# Side-chain chemistry of an antibody Fv against the CG43867 PH domain

The site on the PH domain of *Drosophila melanogaster* CG43867, an uncharacterized protein, poses a mixed chemical problem. Its strands place aromatic and aliphatic side chains beside charges of both signs, while its loops offer polar groups and exposed backbone. A binder must cover the nonpolar surface and also satisfy the polar groups it takes away from water.

Target sequence: KPTVQGWVTKVKNGHPKKCWCVLLGKMFLYFKAPAETNPLGQINMRDARVEEVEHVSDSDSEEREDAAQDQARLTVAIYPAHQGPTYLILSGKPERDNWLYHLTVVSG

Starting Fv: VH: QVQLVQSGAEVKKPGASVKVSCKAFGYTSIYYLMHWVRQAPGQGLEWVGWILFHKGITRYAQKFQGRVTMTRDTSISTAYMELSRLRSDDTAVYYCARNEIFPSGGLKIYWGQGTMVTVSS VL: DIQMTQSPSSVSASVGDRVTIACQASQSIDDLLNWYQQRPGKAPQLLIYKASSLKSGVPSRFSGSGSGTDFTLTINSLQPEDFATYYCQQDDDDVYTFGGGTKLEIK

A model of the two together, with the target as the first chain:
Amino acid sequence: KPTVQGWVTKVKNGHPKKCWCVLLGKMFLYFKAPAETNPLGQINMRDARVEEVEHVSDSDSEEREDAAQDQARLTVAIYPAHQGPTYLILSGKPERDNWLYHLTVVSG
Amino acid sequence: QVQLVQSGAEVKKPGASVKVSCKAFGYTSIYYLMHWVRQAPGQGLEWVGWILFHKGITRYAQKFQGRVTMTRDTSISTAYMELSRLRSDDTAVYYCARNEIFPSGGLKIYWGQGTMVTVSS
Amino acid sequence: DIQMTQSPSSVSASVGDRVTIACQASQSIDDLLNWYQQRPGKAPQLLIYKASSLKSGVPSRFSGSGSGTDFTLTINSLQPEDFATYYCQQDDDDVYTFGGGTKLEIK
């Protein structure tokens, strides 16, 4: 049984994609939709670090950087040992905090 | 709206090092990967590596491992690529390419104008 | 590592022609394939991402298709400003891998 699952905007290499994401044990899986049996990909969380994304608290930036900081506050960063960063953008702070907690518990 | 301006052309001798800078102007954030890509005269594009600007984490193409160092200074919105132990076949135009982490409306990549590095004896 | 094979290496065509450029990946990359245009002396510019999505501001005469290993860039009704070199680039793993390029020469 999945520890946590739901629709998440996953960003890799600047490509946002809405994925059905599932944390099952120590495996993070992402699918095109909940009914799919073949994941689009996976991350073994034993080999990854998980962090929230730092944001600038005092910024001399204007509108567009403010939008990026807003998304950063809703984002969990995954740093796999052998891959570049994968970002998960959640729809709200409670959902982000829930994913952050569970991913951190299982990460290496 | 984001503009990347690179440092000027360099002429180096074999064995030397070069450090190329790439400064961002306009609406900027720190949430991007900065890629470095080179192109030898008359040749195709070759990826050198990337630096995750807000974190400083890097990844280099295997060919350049041990010879390239990518750094950044967030206070001046500038990324750097240093290539050491230069050889004549390192002669190329070096580009920075900024890949946004949080794009609105699709993939956002901005390219610098390129920096010619010539290595000759 | 993923290898990208691009063909042809060059093509000559006239204004108004339809030109097709092929790109093949050594393994499936789903739709994570970008196309770039590079004019002489200029930096590359993104035309198409995710195989078929046109970047904002790119003329509709450019189109992309394909998934898996086989991809195509098509230019309909070729214009004088389209003479350039075109590169495919895979975006599926953590490295950028470019095809060898296709030089488009306008007769």

Numbering is sequential along each chain and follows no antibody scheme. Binder residues are marked VH or VL; all others belong to the target. Nothing here is assayed: structures and binding effects alike are model predictions.

At the start, the VH loops face Tyr79, Pro85, Tyr87 and Ile89, while VL meets the stretch from Lys12 to His15. Each round makes a replacement in the parent, the best design so far.

## 1. VH Phe102Leu

VH Phe102Leu versus the parent: weaker predicted binding. The phenylalanine, in CDR-H3, rests against Gln71, Thr75 and Ile89, whereas leucine lies against Tyr87 instead. VH Trp50 also loses Pro85. The smaller side chain probably cannot span the surface that the ring covers, and the parent is retained.

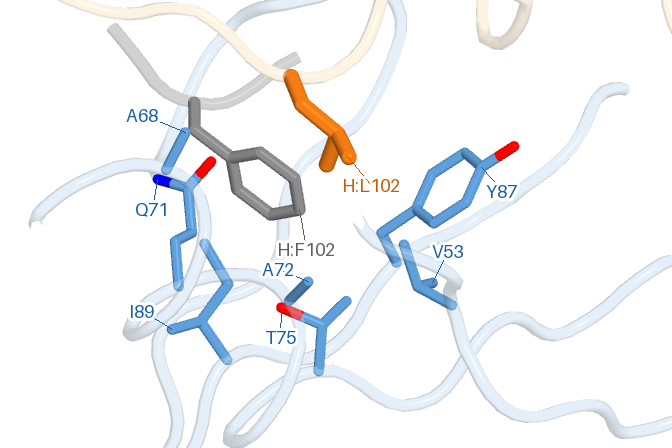
VH Phe102Leu, with the old side chain gray, the new one orange and target residues, including Gln71, Thr75, Tyr87 and Ile89, blue. The close-ups each come from a single predicted structure, whose polar contacts are dashed; only those that persist from model to model count as bonds in the text.

## 2. VH Ile101Phe

Put simply, VH Ile101Phe is predicted to make the Fv hold the target far less tightly. This CDR-H3 isoleucine sits against Tyr87. The variant cannot be placed reliably on the target, so crowding by the larger ring is only a possible explanation. Isoleucine stays.

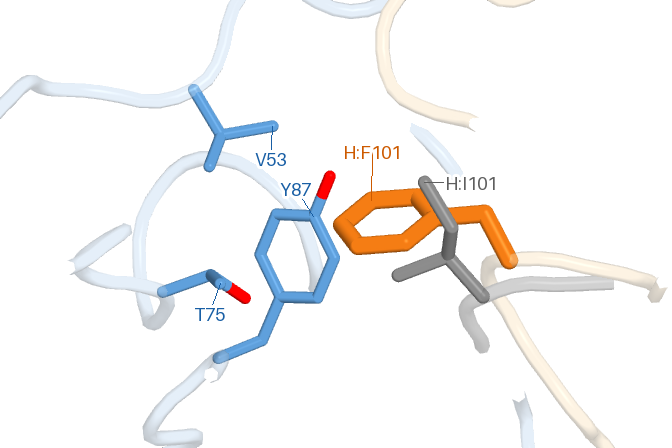
VH Ile101Phe beside Val53, Thr75 and Tyr87.

## 3. VH Pro103Ser

Relative to the parent, VH Pro103Ser gives an equivalent binder in the model. The CDR-H3 proline leans on Pro16, while serine only grazes Gln71. Elsewhere, VL Asp30 gains a salt bridge to Lys17, which may offset the loss. The proline ring appears dispensable, but without a gain the parent stands.

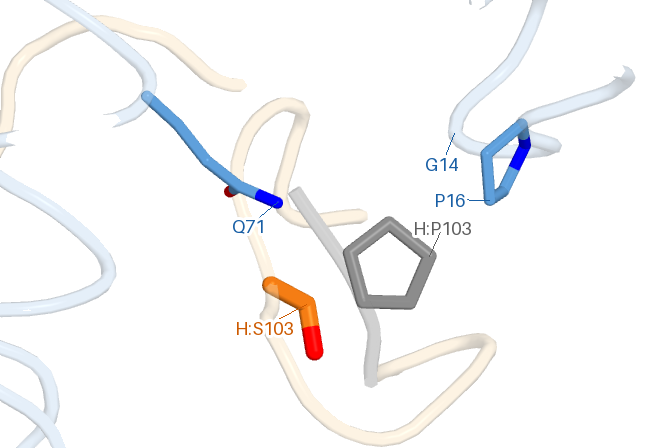
VH Pro103Ser with Gly14, Pro16 and Gln71.

## 4. VH Pro103Tyr

With VH Pro103Tyr, predicted affinity falls sharply. Proline meets Pro16 in the parent, but no dependable structure shows what tyrosine does. Since serine is tolerated, the likelier problem is tyrosine's bulk rather than the loss of proline. The replacement is dropped.

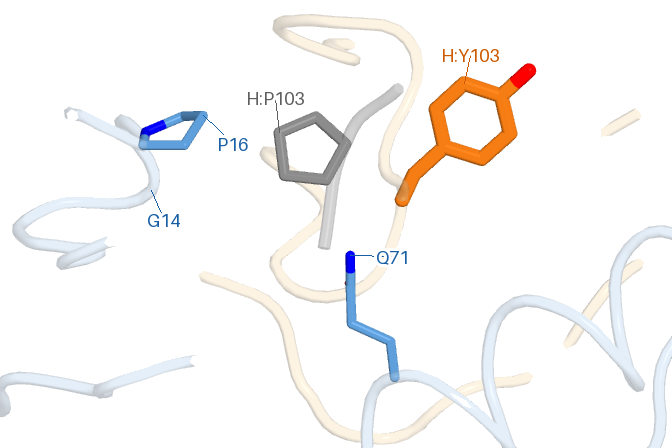
VH Pro103Tyr with Gly14, Pro16 and Gln71.

## 5. VH Thr28Arg

VH Thr28Arg is expected to leave complex formation essentially unaffected. The CDR-H1 threonine brushes Glu65, and arginine lies against Arg64, bringing positive charges together. Added contact and repulsion may roughly cancel. Threonine is kept.

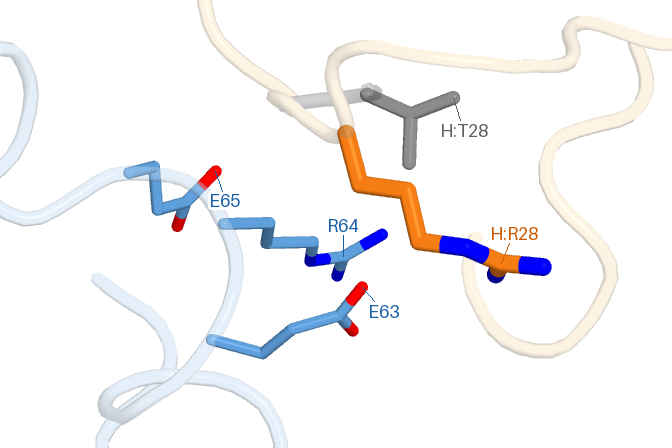
VH Thr28Arg near Glu63, Arg64 and Glu65.

## 6. VH Leu33Tyr

VH Leu33Tyr versus the parent: stronger predicted binding. Leucine at this CDR-H1 position scarcely reaches Asn13, whereas tyrosine packs against both Asn13 and Pro85, bridging separate target loops. The Fv shifts on the target, and VH Phe102 gains contact with Tyr87. The longer, flat side chain plausibly fills space that leucine leaves open. This variant becomes the parent.

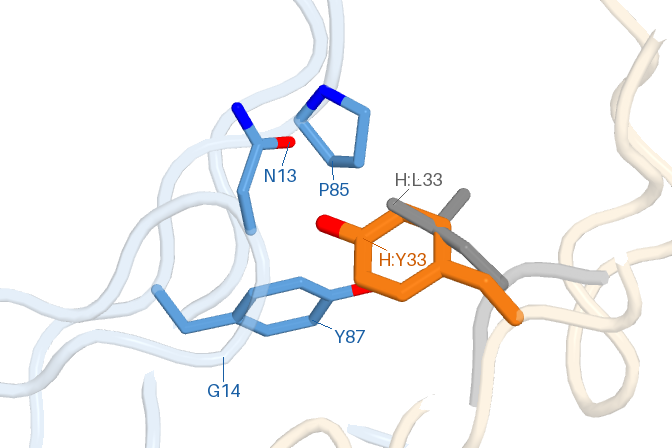
VH Leu33Tyr among Asn13, Gly14, Pro85 and Tyr87.

## 7. VH Ile30Leu

VH Ile30Leu makes the modelled Fv hold the target less tightly. The CDR-H1 isoleucine has no persistent target contact, and leucine merely skims Val56. Elsewhere, VH His54 loses its hydrogen bond to Tyr87 and VH Leu107 leaves Gly14, although VL Asp30 pairs with Lys17. The cost seems indirect, perhaps arising through loop shape. Isoleucine is retained.

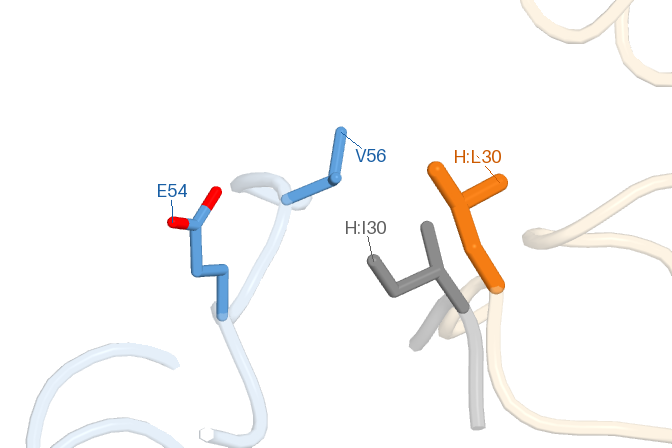
VH Ile30Leu near Glu54 and Val56.

## 8. VH Lys55Trp

Relative to the parent, VH Lys55Trp gives a much poorer predicted binder. The CDR-H2 lysine forms a salt bridge with Glu51 and lies along Tyr79, despite the like charge of nearby Arg49. The variant yields no trustworthy pose. Tryptophan removes the charge and adds bulk, and either could be responsible. Lysine stays.

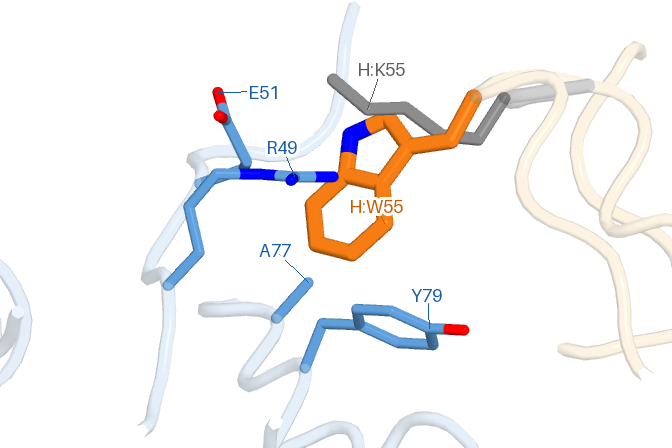
VH Lys55Trp with Arg49, Glu51, Ala77 and Tyr79.

## 9. VL Asp92Tyr

When the Fv is modified by VL Asp92Tyr, its computed affinity rises. Both residues at this CDR-L3 position only graze Asn13, so direct contact does not explain the gain. Elsewhere, VL Tyr96 settles against Asn13 and VH Arg59 gains a hydrogen bond to the Gln83 backbone. Removing a charge from a run of aspartates may help the loop seat itself. This variant, which also carries VH Leu33Tyr, becomes the parent.

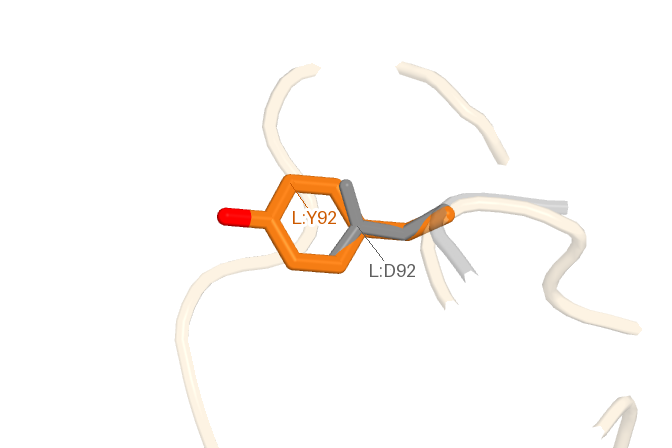
VL Asp92Tyr, with no target residue near enough to be drawn.

## 10. VL Asp94Asn

VL Asp94Asn is predicted to strongly disfavor complex formation. This CDR-L3 aspartate forms a salt bridge with Lys12, touches Gln83 and hydrogen-bonds to the Gly84 backbone. Asparagine exchanges all of these for contact with Asn13, and packing by VH Phe102, VL Lys50 and VL Tyr96 also suffers. Because the side chains are similar in size, the charge is probably what matters. Aspartate is kept.

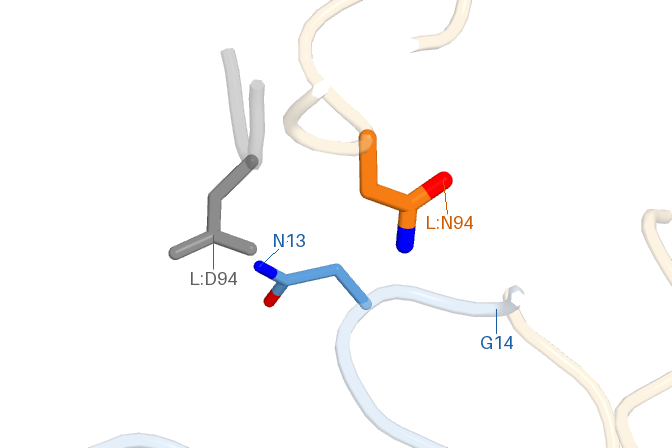
VL Asp94Asn near Asn13 and Gly14, with the old binder laid onto the new pose.

## 11. VH Phe102Tyr

VH Phe102Tyr versus the parent: equivalent predicted binding. Phenylalanine now contacts Thr75, Tyr87 and Ile89. Tyrosine keeps Ile89, hydrogen-bonds to Thr75 and reaches Ala68, Gln71 and Ala72, but gives up Tyr87. VH Tyr33 and VH Trp50 both lose Pro85, so gains on one side apparently balance losses on the other. The parent is unchanged.

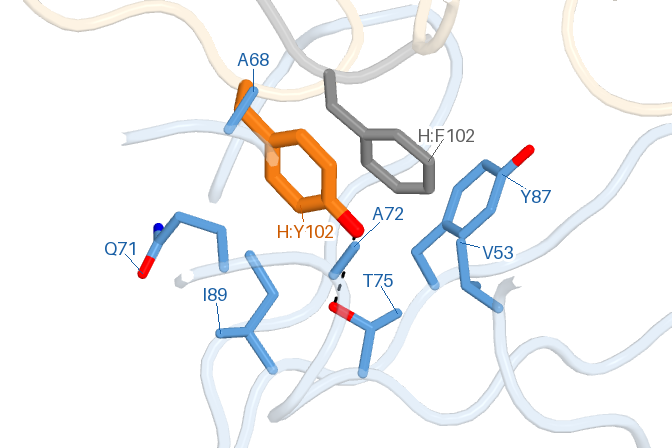
VH Phe102Tyr among Ala68, Gln71, Ala72, Thr75, Tyr87 and Ile89.

## 12. VH Lys55Ile

Put simply, VH Lys55Ile is expected to loosen the Fv's hold on the target. Isoleucine preserves the packing against Tyr79 and removes the like charge near Arg49, but cannot pair with Glu51. VH Tyr33 also loses Pro85. The salt bridge seems to be worth more than the repulsion costs, and lysine is retained.

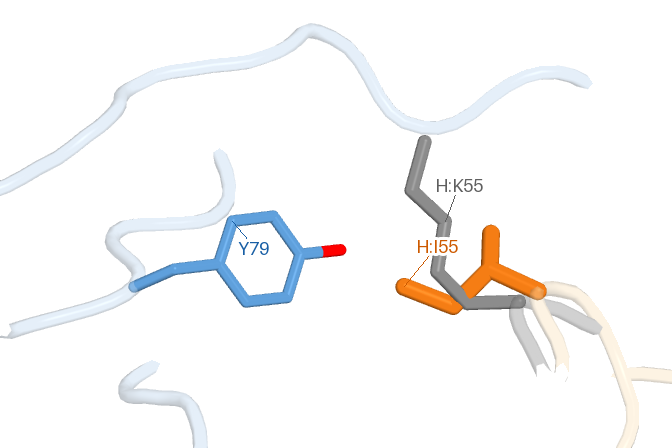
VH Lys55Ile beside Tyr79, with the old binder laid onto the new pose.

## 13. VH Tyr31Ile

Relative to the parent, VH Tyr31Ile gives a poorer binder in the model. The CDR-H1 tyrosine lies across Val53, Glu54 and His55 and hydrogen-bonds to the Glu54 backbone. Isoleucine keeps only Val53, presumably because it lacks both the reach and the hydroxyl. Tyrosine stays.

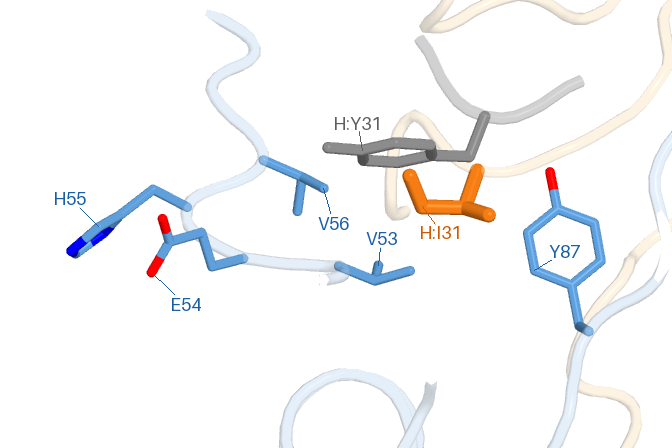
VH Tyr31Ile with Val53, Glu54, His55, Val56 and Tyr87.

## 14. VH Lys55Arg

With VH Lys55Arg, predicted affinity falls. Arginine keeps both the Glu51 salt bridge and the packing against Tyr79, so the contacts do not account for the loss. Positive charge alone appears insufficient, and lysine's slimmer tip may fit better than a broad guanidinium group. The parent stands.

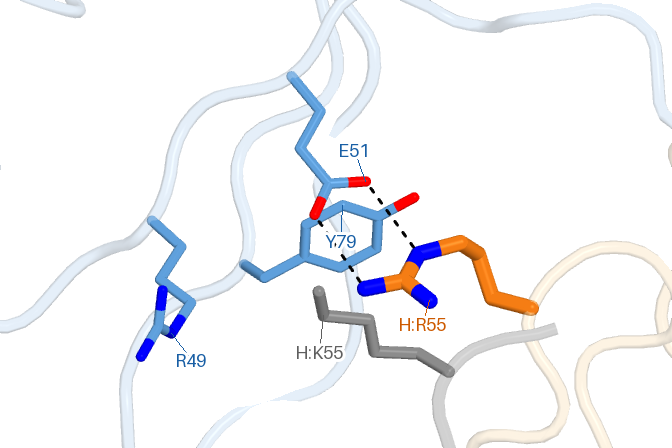
VH Lys55Arg with Arg49, Glu51 and Tyr79.

## 15. VH Leu107Asn

VH Leu107Asn is expected to disfavor complex formation. The CDR-H3 leucine covers Gly14 and His15, whereas asparagine finds no lasting contact. VL Lys50 also loses His15, VH Trp50 loses Gly84 and VH Phe102 loses Ile89. A nonpolar side chain here may steady the wider interface, so leucine's own contacts could understate its role. The replacement is dropped.

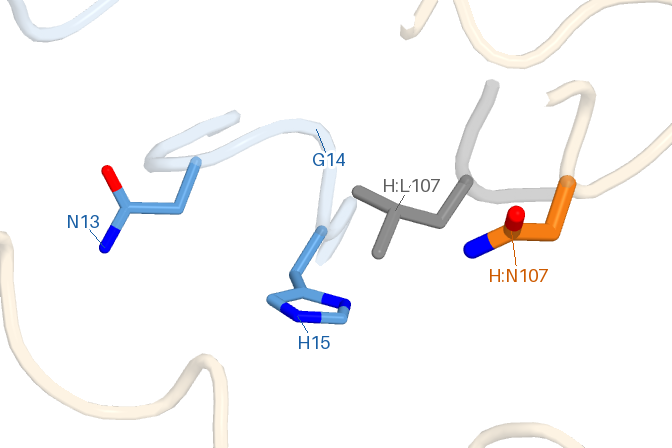
VH Leu107Asn beside Asn13, Gly14 and His15.

## 16. VH Lys108Arg

VH Lys108Arg versus the parent: equivalent computed binding. Neither residue at this CDR-H3 position engages the target consistently. VH Tyr31 and VH Asn99 gain hydrogen bonds while VH Phe102 loses Tyr87, with no evident net effect. The result fits a conservative change outside the contact surface, and lysine is kept.

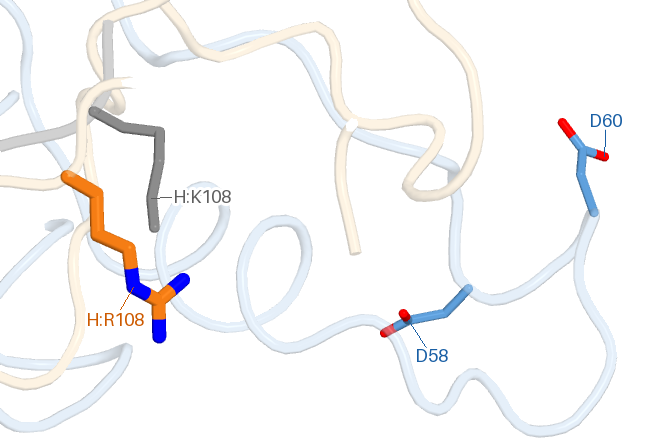
VH Lys108Arg with Asp58 and Asp60.

## 17. VH Phe102His

VH Phe102His is predicted to make the Fv hold the target far less tightly. Histidine retains Ile89 but trades Thr75 and Tyr87 for Val11 and Pro16, and VH Leu107 loses Gly14. Together with the leucine and tyrosine variants, this suggests a need for a large, mostly nonpolar ring, which imidazole does not supply. Phenylalanine stays.

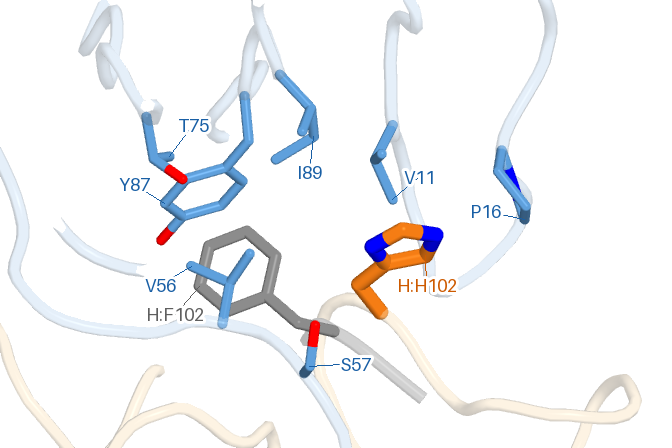
VH Phe102His among Val11, Pro16, Thr75, Tyr87 and Ile89.

## The resulting design

The best design is the product of round 9, VH Leu33Tyr/VL Asp92Tyr. It is predicted to bind far better than the starting Fv, and its interface is modelled with confidence.

Final Fv: VH: QVQLVQSGAEVKKPGASVKVSCKAFGYTSIYYYMHWVRQAPGQGLEWVGWILFHKGITRYAQKFQGRVTMTRDTSISTAYMELSRLRSDDTAVYYCARNEIFPSGGLKIYWGQGTMVTVSS VL: DIQMTQSPSSVSASVGDRVTIACQASQSIDDLLNWYQQRPGKAPQLLIYKASSLKSGVPSRFSGSGSGTDFTLTINSLQPEDFATYYCQQDYDDVYTFGGGTKLEIK

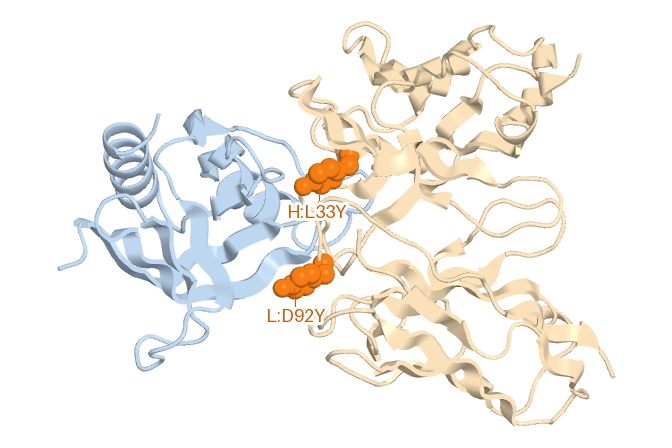
The whole final complex, with the target pale blue, the binder pale orange and the side chains of VH Leu33Tyr/VL Asp92Tyr as orange spheres.

## What this target wants from a binder

The predictions favor large aromatic side chains at the main VH packing positions: phenylalanine or tyrosine at VH 102 over Thr75 and Ile89, tyrosine at VH 33 between Asn13 and Pro85, and tyrosine at VH 31 along Val53 to His55. Aliphatic residues complete this surface, with VH Ile101 against Tyr87 and VH Leu107 over Gly14 and His15.

They also favor specific charge pairs, namely VL Asp94 with Lys12 and VH Lys55 with Glu51, where even arginine is a poorer partner. At the margins, tyrosine is preferred to aspartate at VL 92 and isoleucine to leucine at VH 30, probably for indirect reasons. Arginine at VH 28 or VH 108 and serine at VH 103 are tolerated without benefit.

The predictions argue against the bulky aromatics tried at VH 55, VH 101 and VH 103, against smaller side chains at VH 31 and VH 102, against a polar amide at VH 107, and against neutralizing the binder's side of either salt bridge.